# A minibinder against a Clostridium hemerythrin domain-containing protein

The target was a hemerythrin domain-containing protein from Clostridium, and the sequence used may represent one domain of it. Its binding site lay across two largely helical stretches.

Target sequence: MDAIDLMMDEHKYILRGLKLFKKLSVEILNSNTVDFVSFEKMILFVRNYADKHHHNKEEVVLFKKMETQLGQNMVKGPLSGMYIEHDLGRQHITLLEEALLRVKNGDLDSRVDIIANSVCYADLLTRHIDKEDKLIYTFARRALSQVDMEDVNVSCENIELEATKNQLQKEYISVLEELEKKYLD

Starting minibinder, 68 residues: RKLSIVEQFQLMLKDFLKVVEKYPEEDKEEFAKDFEKLWDLYLDQFAETITPEEVEEVEKIKKKIRSN

One stretch of the target ran from L70 to M82 and presented N73, M74 and P78. The other ran from K131 to A143 and presented L135, F139 and R142. Binder helix 1 lay against target N73 and M74, while helix 2 spanned both stretches. Below, residues numbered 70 or higher belong to the target, and lower numbers belong to the binder.

All structures and binding effects were predicted by computation, and none was measured. Each candidate was made from, and compared with, the best design so far, called the parent sequence.

## The binder helices facing target M74, P78 and R142

Candidate 1 combined F16->V and D34->Q, which were predicted to disfavor complex formation. In the parent sequence, binder F16 rested on target M74, while D34 touched F139 and formed a salt bridge with R142. The candidate could not be placed reliably on the target. Valine has less reach than phenylalanine and glutamine has no charge, so either change could have been responsible.

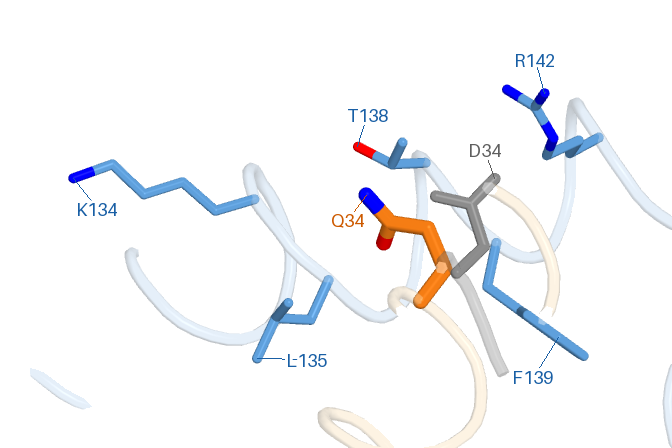
D34->Q near target T138, F139 and R142, with the old side chain in gray, the new one in orange and target residues in blue. Dashes in these pictures mark polar contacts in a single prediction; the text follows the consensus of the predictions, so the two can differ.

Candidate 2, M12->Q, was compared with the parent sequence, and its predicted binding was judged worse. Binder M12 had lain against target M74 and P78, both nonpolar. No dependable arrangement emerged for the glutamine variant, but a polar amide was plausibly a poor partner for that patch.

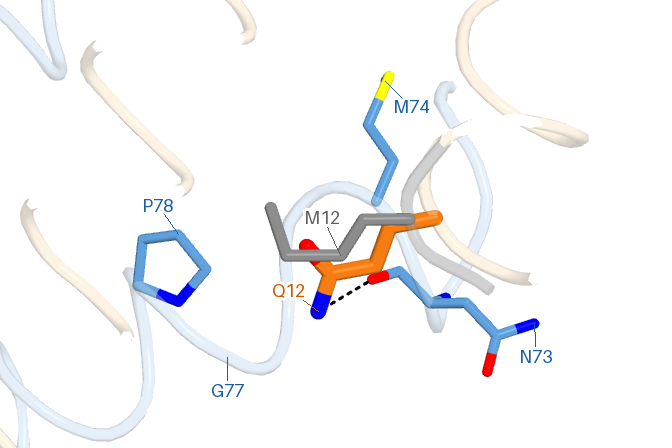
M12->Q beside target N73, M74, G77 and P78.

Given M12->I and L41->I in candidate 3, binding was expected to stay about the same. Binder I12 kept target M74 and exchanged P78 for N73. L41 had reached M82, K131, L135 and I136, whereas I41 met only L135. Elsewhere, Y23 gained a hydrogen bond to the R142 backbone and F35 reached F139, perhaps offsetting the losses. The paired isoleucines were tolerated but not carried forward.

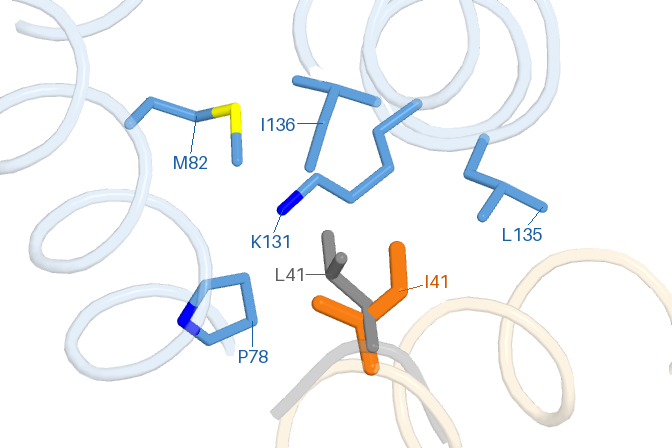
L41->I among target P78, M82, K131, L135 and I136.

In candidate 4, D34->S and Y42->E were predicted to disfavor complex formation strongly. Binder D34 had paired with target R142, and Y42 had covered G77 and P78. The new contacts were uncertain. Serine cannot form the salt bridge, and glutamate would bring a charge to a surface with no obvious counterpart, so both changes were suspect.

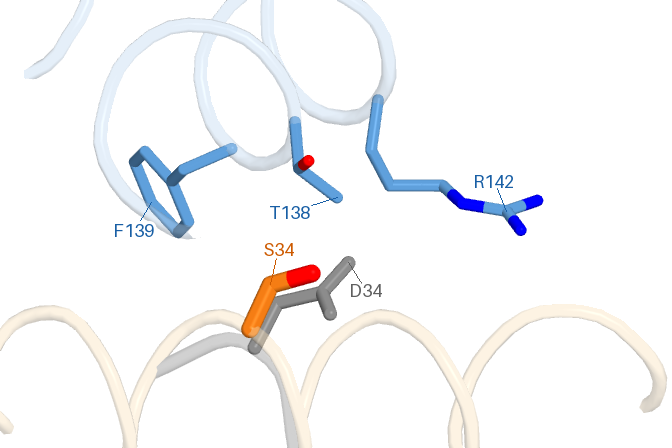
D34->S with target T138, F139 and R142.

Candidate 5 carried D15->M and Y42->D, and its modelled binding was judged far worse. Binder D15 had made hydrogen bonds to target N73 and to the backbone of N73 and M74. Methionine cannot reproduce that polar network, and position 42 had again become acidic. With no trustworthy complex and two changes at once, these explanations remained inferences.

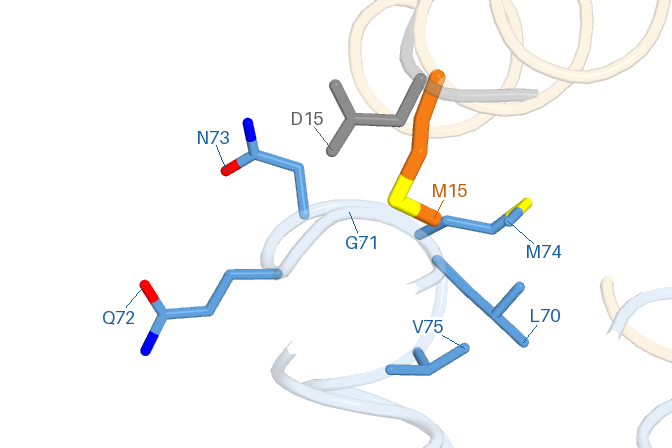
D15->M overlaid on the parent sequence's pose, near target G71, Q72, N73 and M74.

With F35->Y and L38->D in candidate 6, the model expected greatly diminished binding. Binder F35 had contacted target M74, and L38 had sat against P78 and F139. The candidate's placement was unresolved. Burying aspartate between proline and phenylalanine would probably be costly, although the added hydroxyl at position 35 could also have contributed.

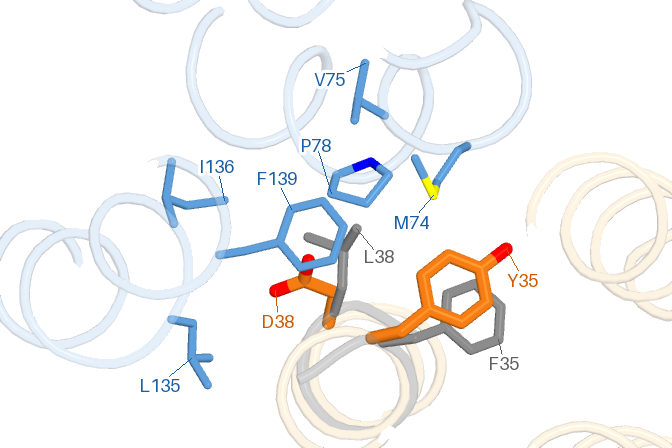
L38->D and F35->Y overlaid on the parent sequence's pose, with target M74, P78, L135 and F139.

Candidate 7 brought together E30->M, L38->R and L41->I, which were predicted to work strongly against complex formation. Binder E30 had touched target R142, while the two leucines had covered the patch around P78, L135 and F139. No reliable new contacts could be read. Because I41 had been tolerated in candidate 3, a charge at position 38 was a likelier cause, though it was not tested alone.

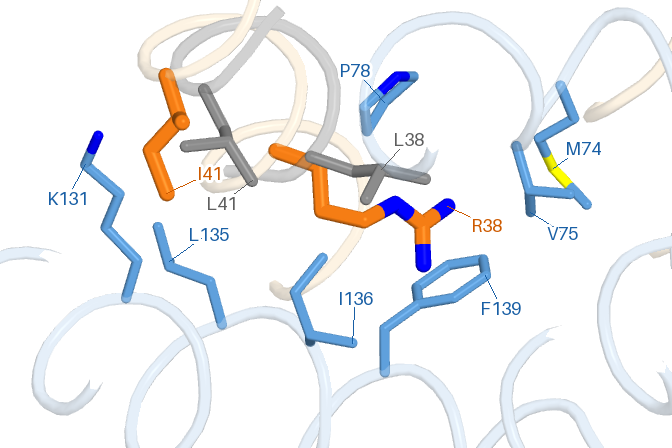
L38->R and L41->I overlaid on the parent sequence's pose, with target P78, K131, L135, I136 and F139.

## The target backbone near N73 and the edge at R142

Candidate 8, with D15->E, Y23->F and Y42->T, was set against the parent sequence, and its predicted binding was judged better. Binder E15 kept the aspartate's hydrogen bonds and added one to the target Q72 backbone, possibly through its longer reach. F23 rested on A143 where tyrosine had hydrogen-bonded to the backbone, and T42 touched only G77.

Elsewhere, E30 gained a salt bridge with R142, L38 reached L135, L41 exchanged I136 for P78, and F35 left M74. No single change could be credited, and all three passed into the new parent sequence.

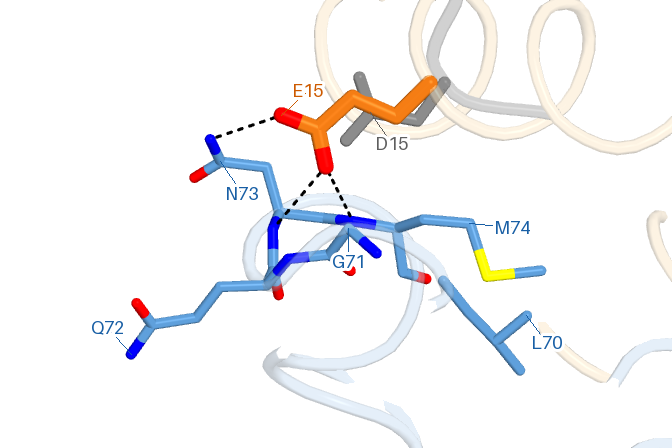
D15->E beside target L70, G71, Q72, N73 and M74.

Given E30->A in candidate 9, expected binding was essentially unaltered. Alanine still touched target R142 but gave up the salt bridge, suggesting that this charge pair added little. The parent sequence kept E30.

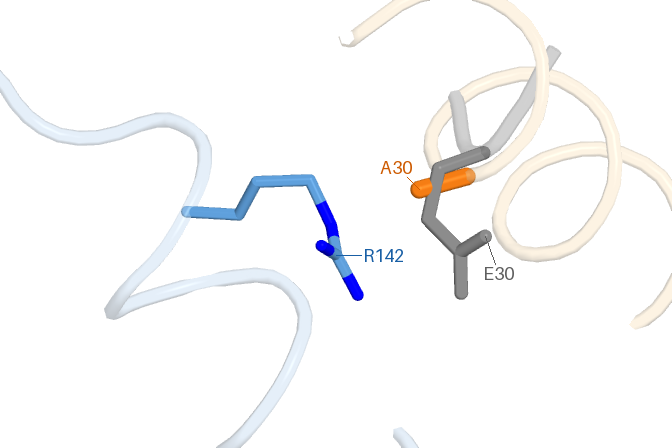
E30->A next to target R142.

## Binder helix 2 and the target surface around L135 and F139

In candidate 10, W39->F was predicted to favor complex formation strongly. Neither side chain made lasting contact with the target. However, binder F35 now met target M74 and F139, and T42 reached P78, while V19 lost L70 and E30 lost its hold on R142. The smaller ring may have let helix 2 settle differently, although the contacts did not establish a mechanism. This candidate became the parent sequence.

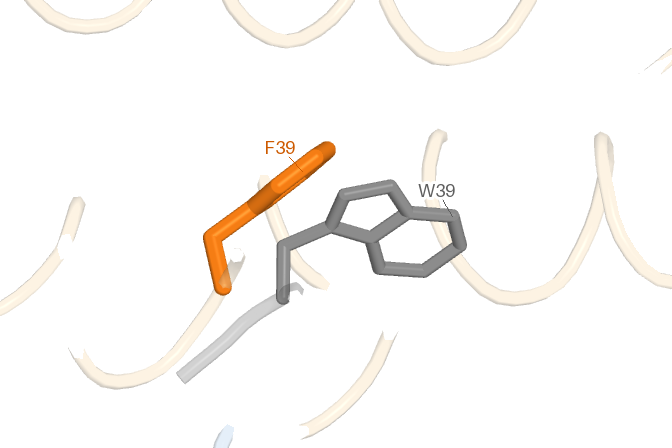
W39->F in the binder, with no target residue near enough to be drawn.

Candidate 11 combined E30->D, F35->A and L41->F, and its computed binding was judged far worse. Position 30 only grazed target R142 before and after. F35 had pressed on M74 and F139, whereas alanine scarcely reached F139. In this parent sequence L41 touched K131, L135 and I136; F41 gave up I136 and added P78 and M82. Binder L38 also gained L135 as K37 lost it. Removing the ring at 35 may have left a gap, but the bulk at 41 could have mattered too.

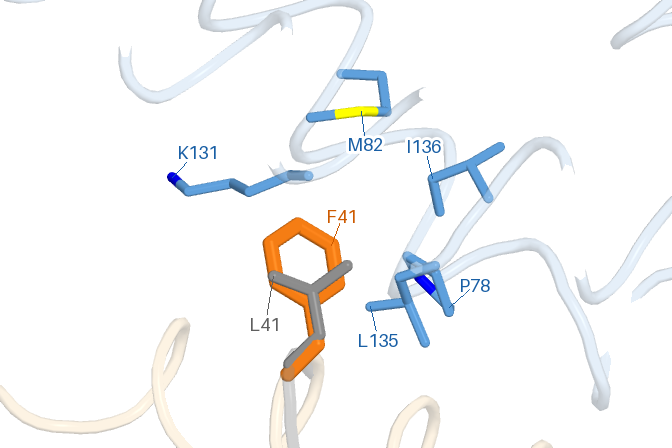
L41->F among target P78, M82, K131, L135 and I136.

For F35->L and L38->F in candidate 12, the model expected much weaker binding. Binder L35 made no lasting target contact, abandoning M74 and F139. F38 kept P78 and F139 and added L135, while T42 lost P78. A ring at 38 apparently could not replace the one at 35, and may itself have crowded the interface.

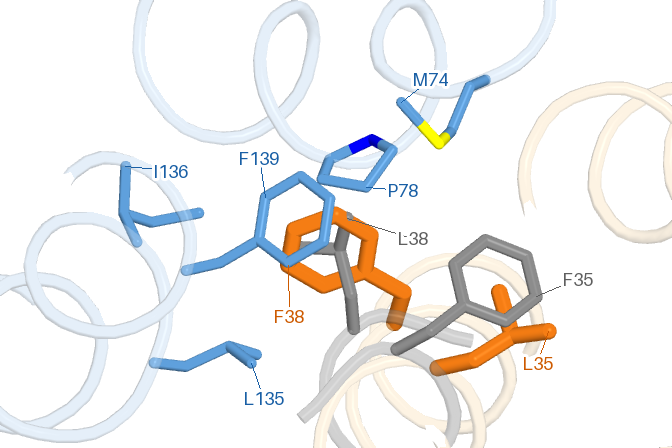
L38->F and F35->L facing target M74, P78, L135, I136 and F139.

K37->I and L41->W, in candidate 13, were predicted to disfavor complex formation heavily. Position 37 stayed on target L135. W41 lost I136 but spread onto P78, G81 and M82, while binder Q45 gained a hydrogen bond to the G81 backbone and D34 added packing against R142. These broader contacts did not explain the decline. Tryptophan may have been too large, or the lysine may have been useful.

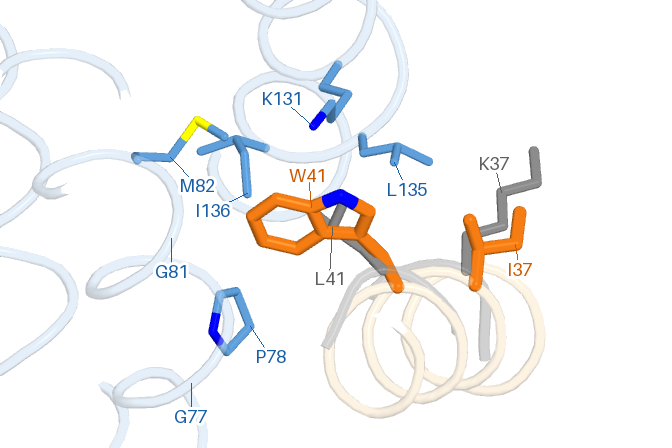
L41->W and K37->I near target P78, G81, M82, K131, L135 and I136.

Candidate 14 carried F16->R, D34->Q and L41->F, and its predicted binding was judged far below that of the parent sequence. No dependable complex was obtained. The changes put a charge where F16 had met target M74, removed the acid paired with R142, and enlarged the side chain facing K131, L135 and I136. Any of these could have contributed.

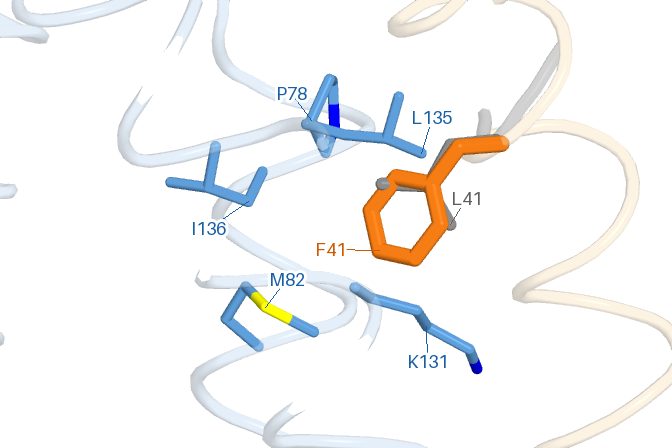
L41->F with target P78, M82, K131, L135 and I136.

## Around target R142 and A143

Given F31->L and F46->Y in candidate 15, the model expected improved binding. Binder L31 touched target F139, R142 and A143 just as phenylalanine had, and position 46 had no persistent target contact in either form. Elsewhere, V19 regained L70, E30 returned to R142, and D34 met F139. A small adjustment in fit was plausible, but could not be assigned to either change. Both entered the parent sequence.

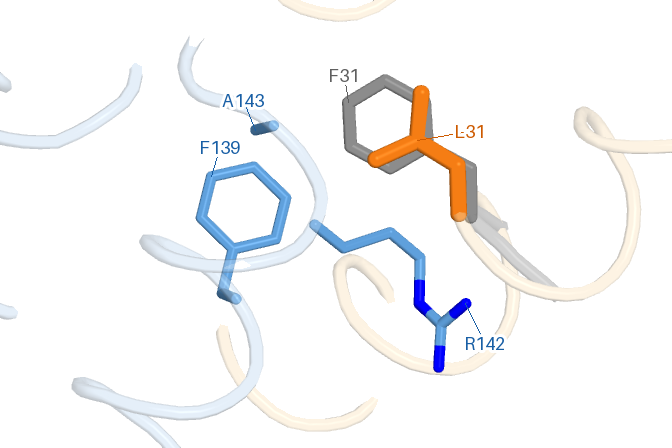
F31->L against target F139, R142 and A143.

In candidate 16, D34->E was predicted to disfavor complex formation. Aspartate had touched target F139 and formed a salt bridge with R142, whereas glutamate lay against T138 and F139 and lost R142. Since the charge was unchanged, the extra methylene probably carried the carboxylate out of position. D34 was retained.

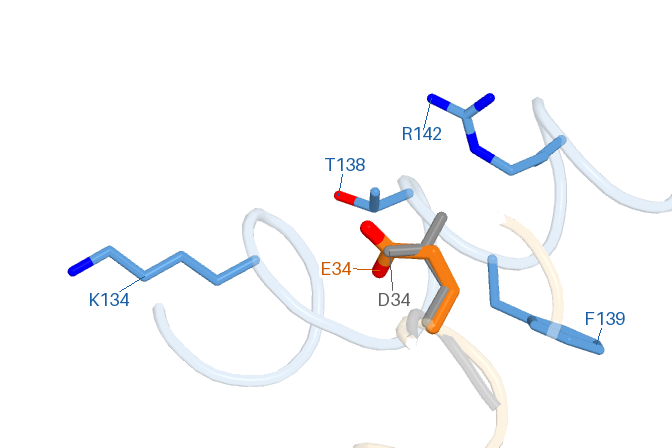
D34->E near target K134, T138, F139 and R142.

Candidate 17, with S4->T and E30->A, was judged about equivalent to the parent sequence in predicted binding. Position 4, in a binder loop, made no lasting target contact before or after. Alanine at 30 still touched target R142, as in candidate 9. Neither change was kept.

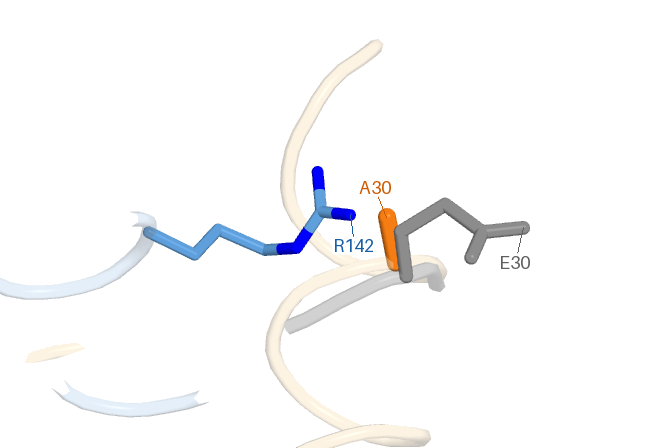
E30->A beside target R142.

## The whole interface

The best design overall was candidate 15, which carried D15->E, Y23->F, F31->L, W39->F, Y42->T and F46->Y. Its interface was modelled with confidence, and its predicted binding was far better than that of the starting design.

Final sequence: RKLSIVEQFQLMLKEFLKVVEKFPEEDKEELAKDFEKLFDLTLDQYAETITPEEVEEVEKIKKKIRSN

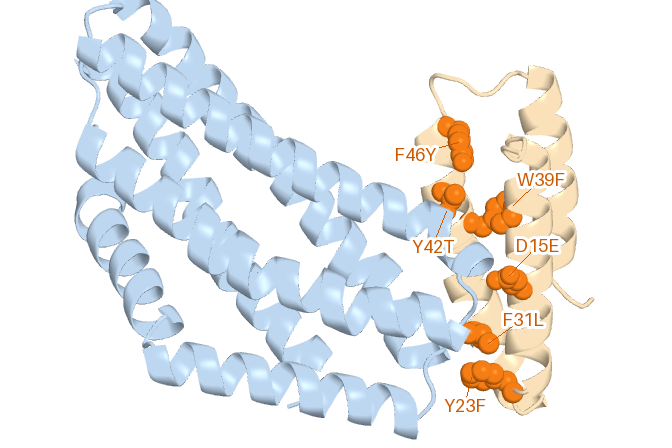
The final complex, with the target in pale blue, the binder in pale orange and side chains that differ from the start as orange spheres.

The predictions favored a nonpolar binder face over target M74, P78, L135 and F139. It was supplied by M12 and F16 on helix 1 and by F35, L38 and L41 on helix 2, with F23 and L31 covering target A143. Glutamine at 12 was unfavorable by itself. Candidates with a smaller side chain at 35, a charge at 16 or 38, an acid at 42, or an aromatic ring at 38 or 41 all fared much worse, although each carried other changes too.

On either side of that face, the predictions favored an acidic side chain: E15 hydrogen-bonded to the target backbone at N73 and M74, and D34 paired with R142. Length mattered at 34, where aspartate was preferred to glutamate, while the charge at 30 was dispensable. Away from direct contact, phenylalanine was strongly preferred to tryptophan at 39. Overall, the models favored keeping both acidic anchors and the ring at 35, and avoiding added charge or bulk in the nonpolar center.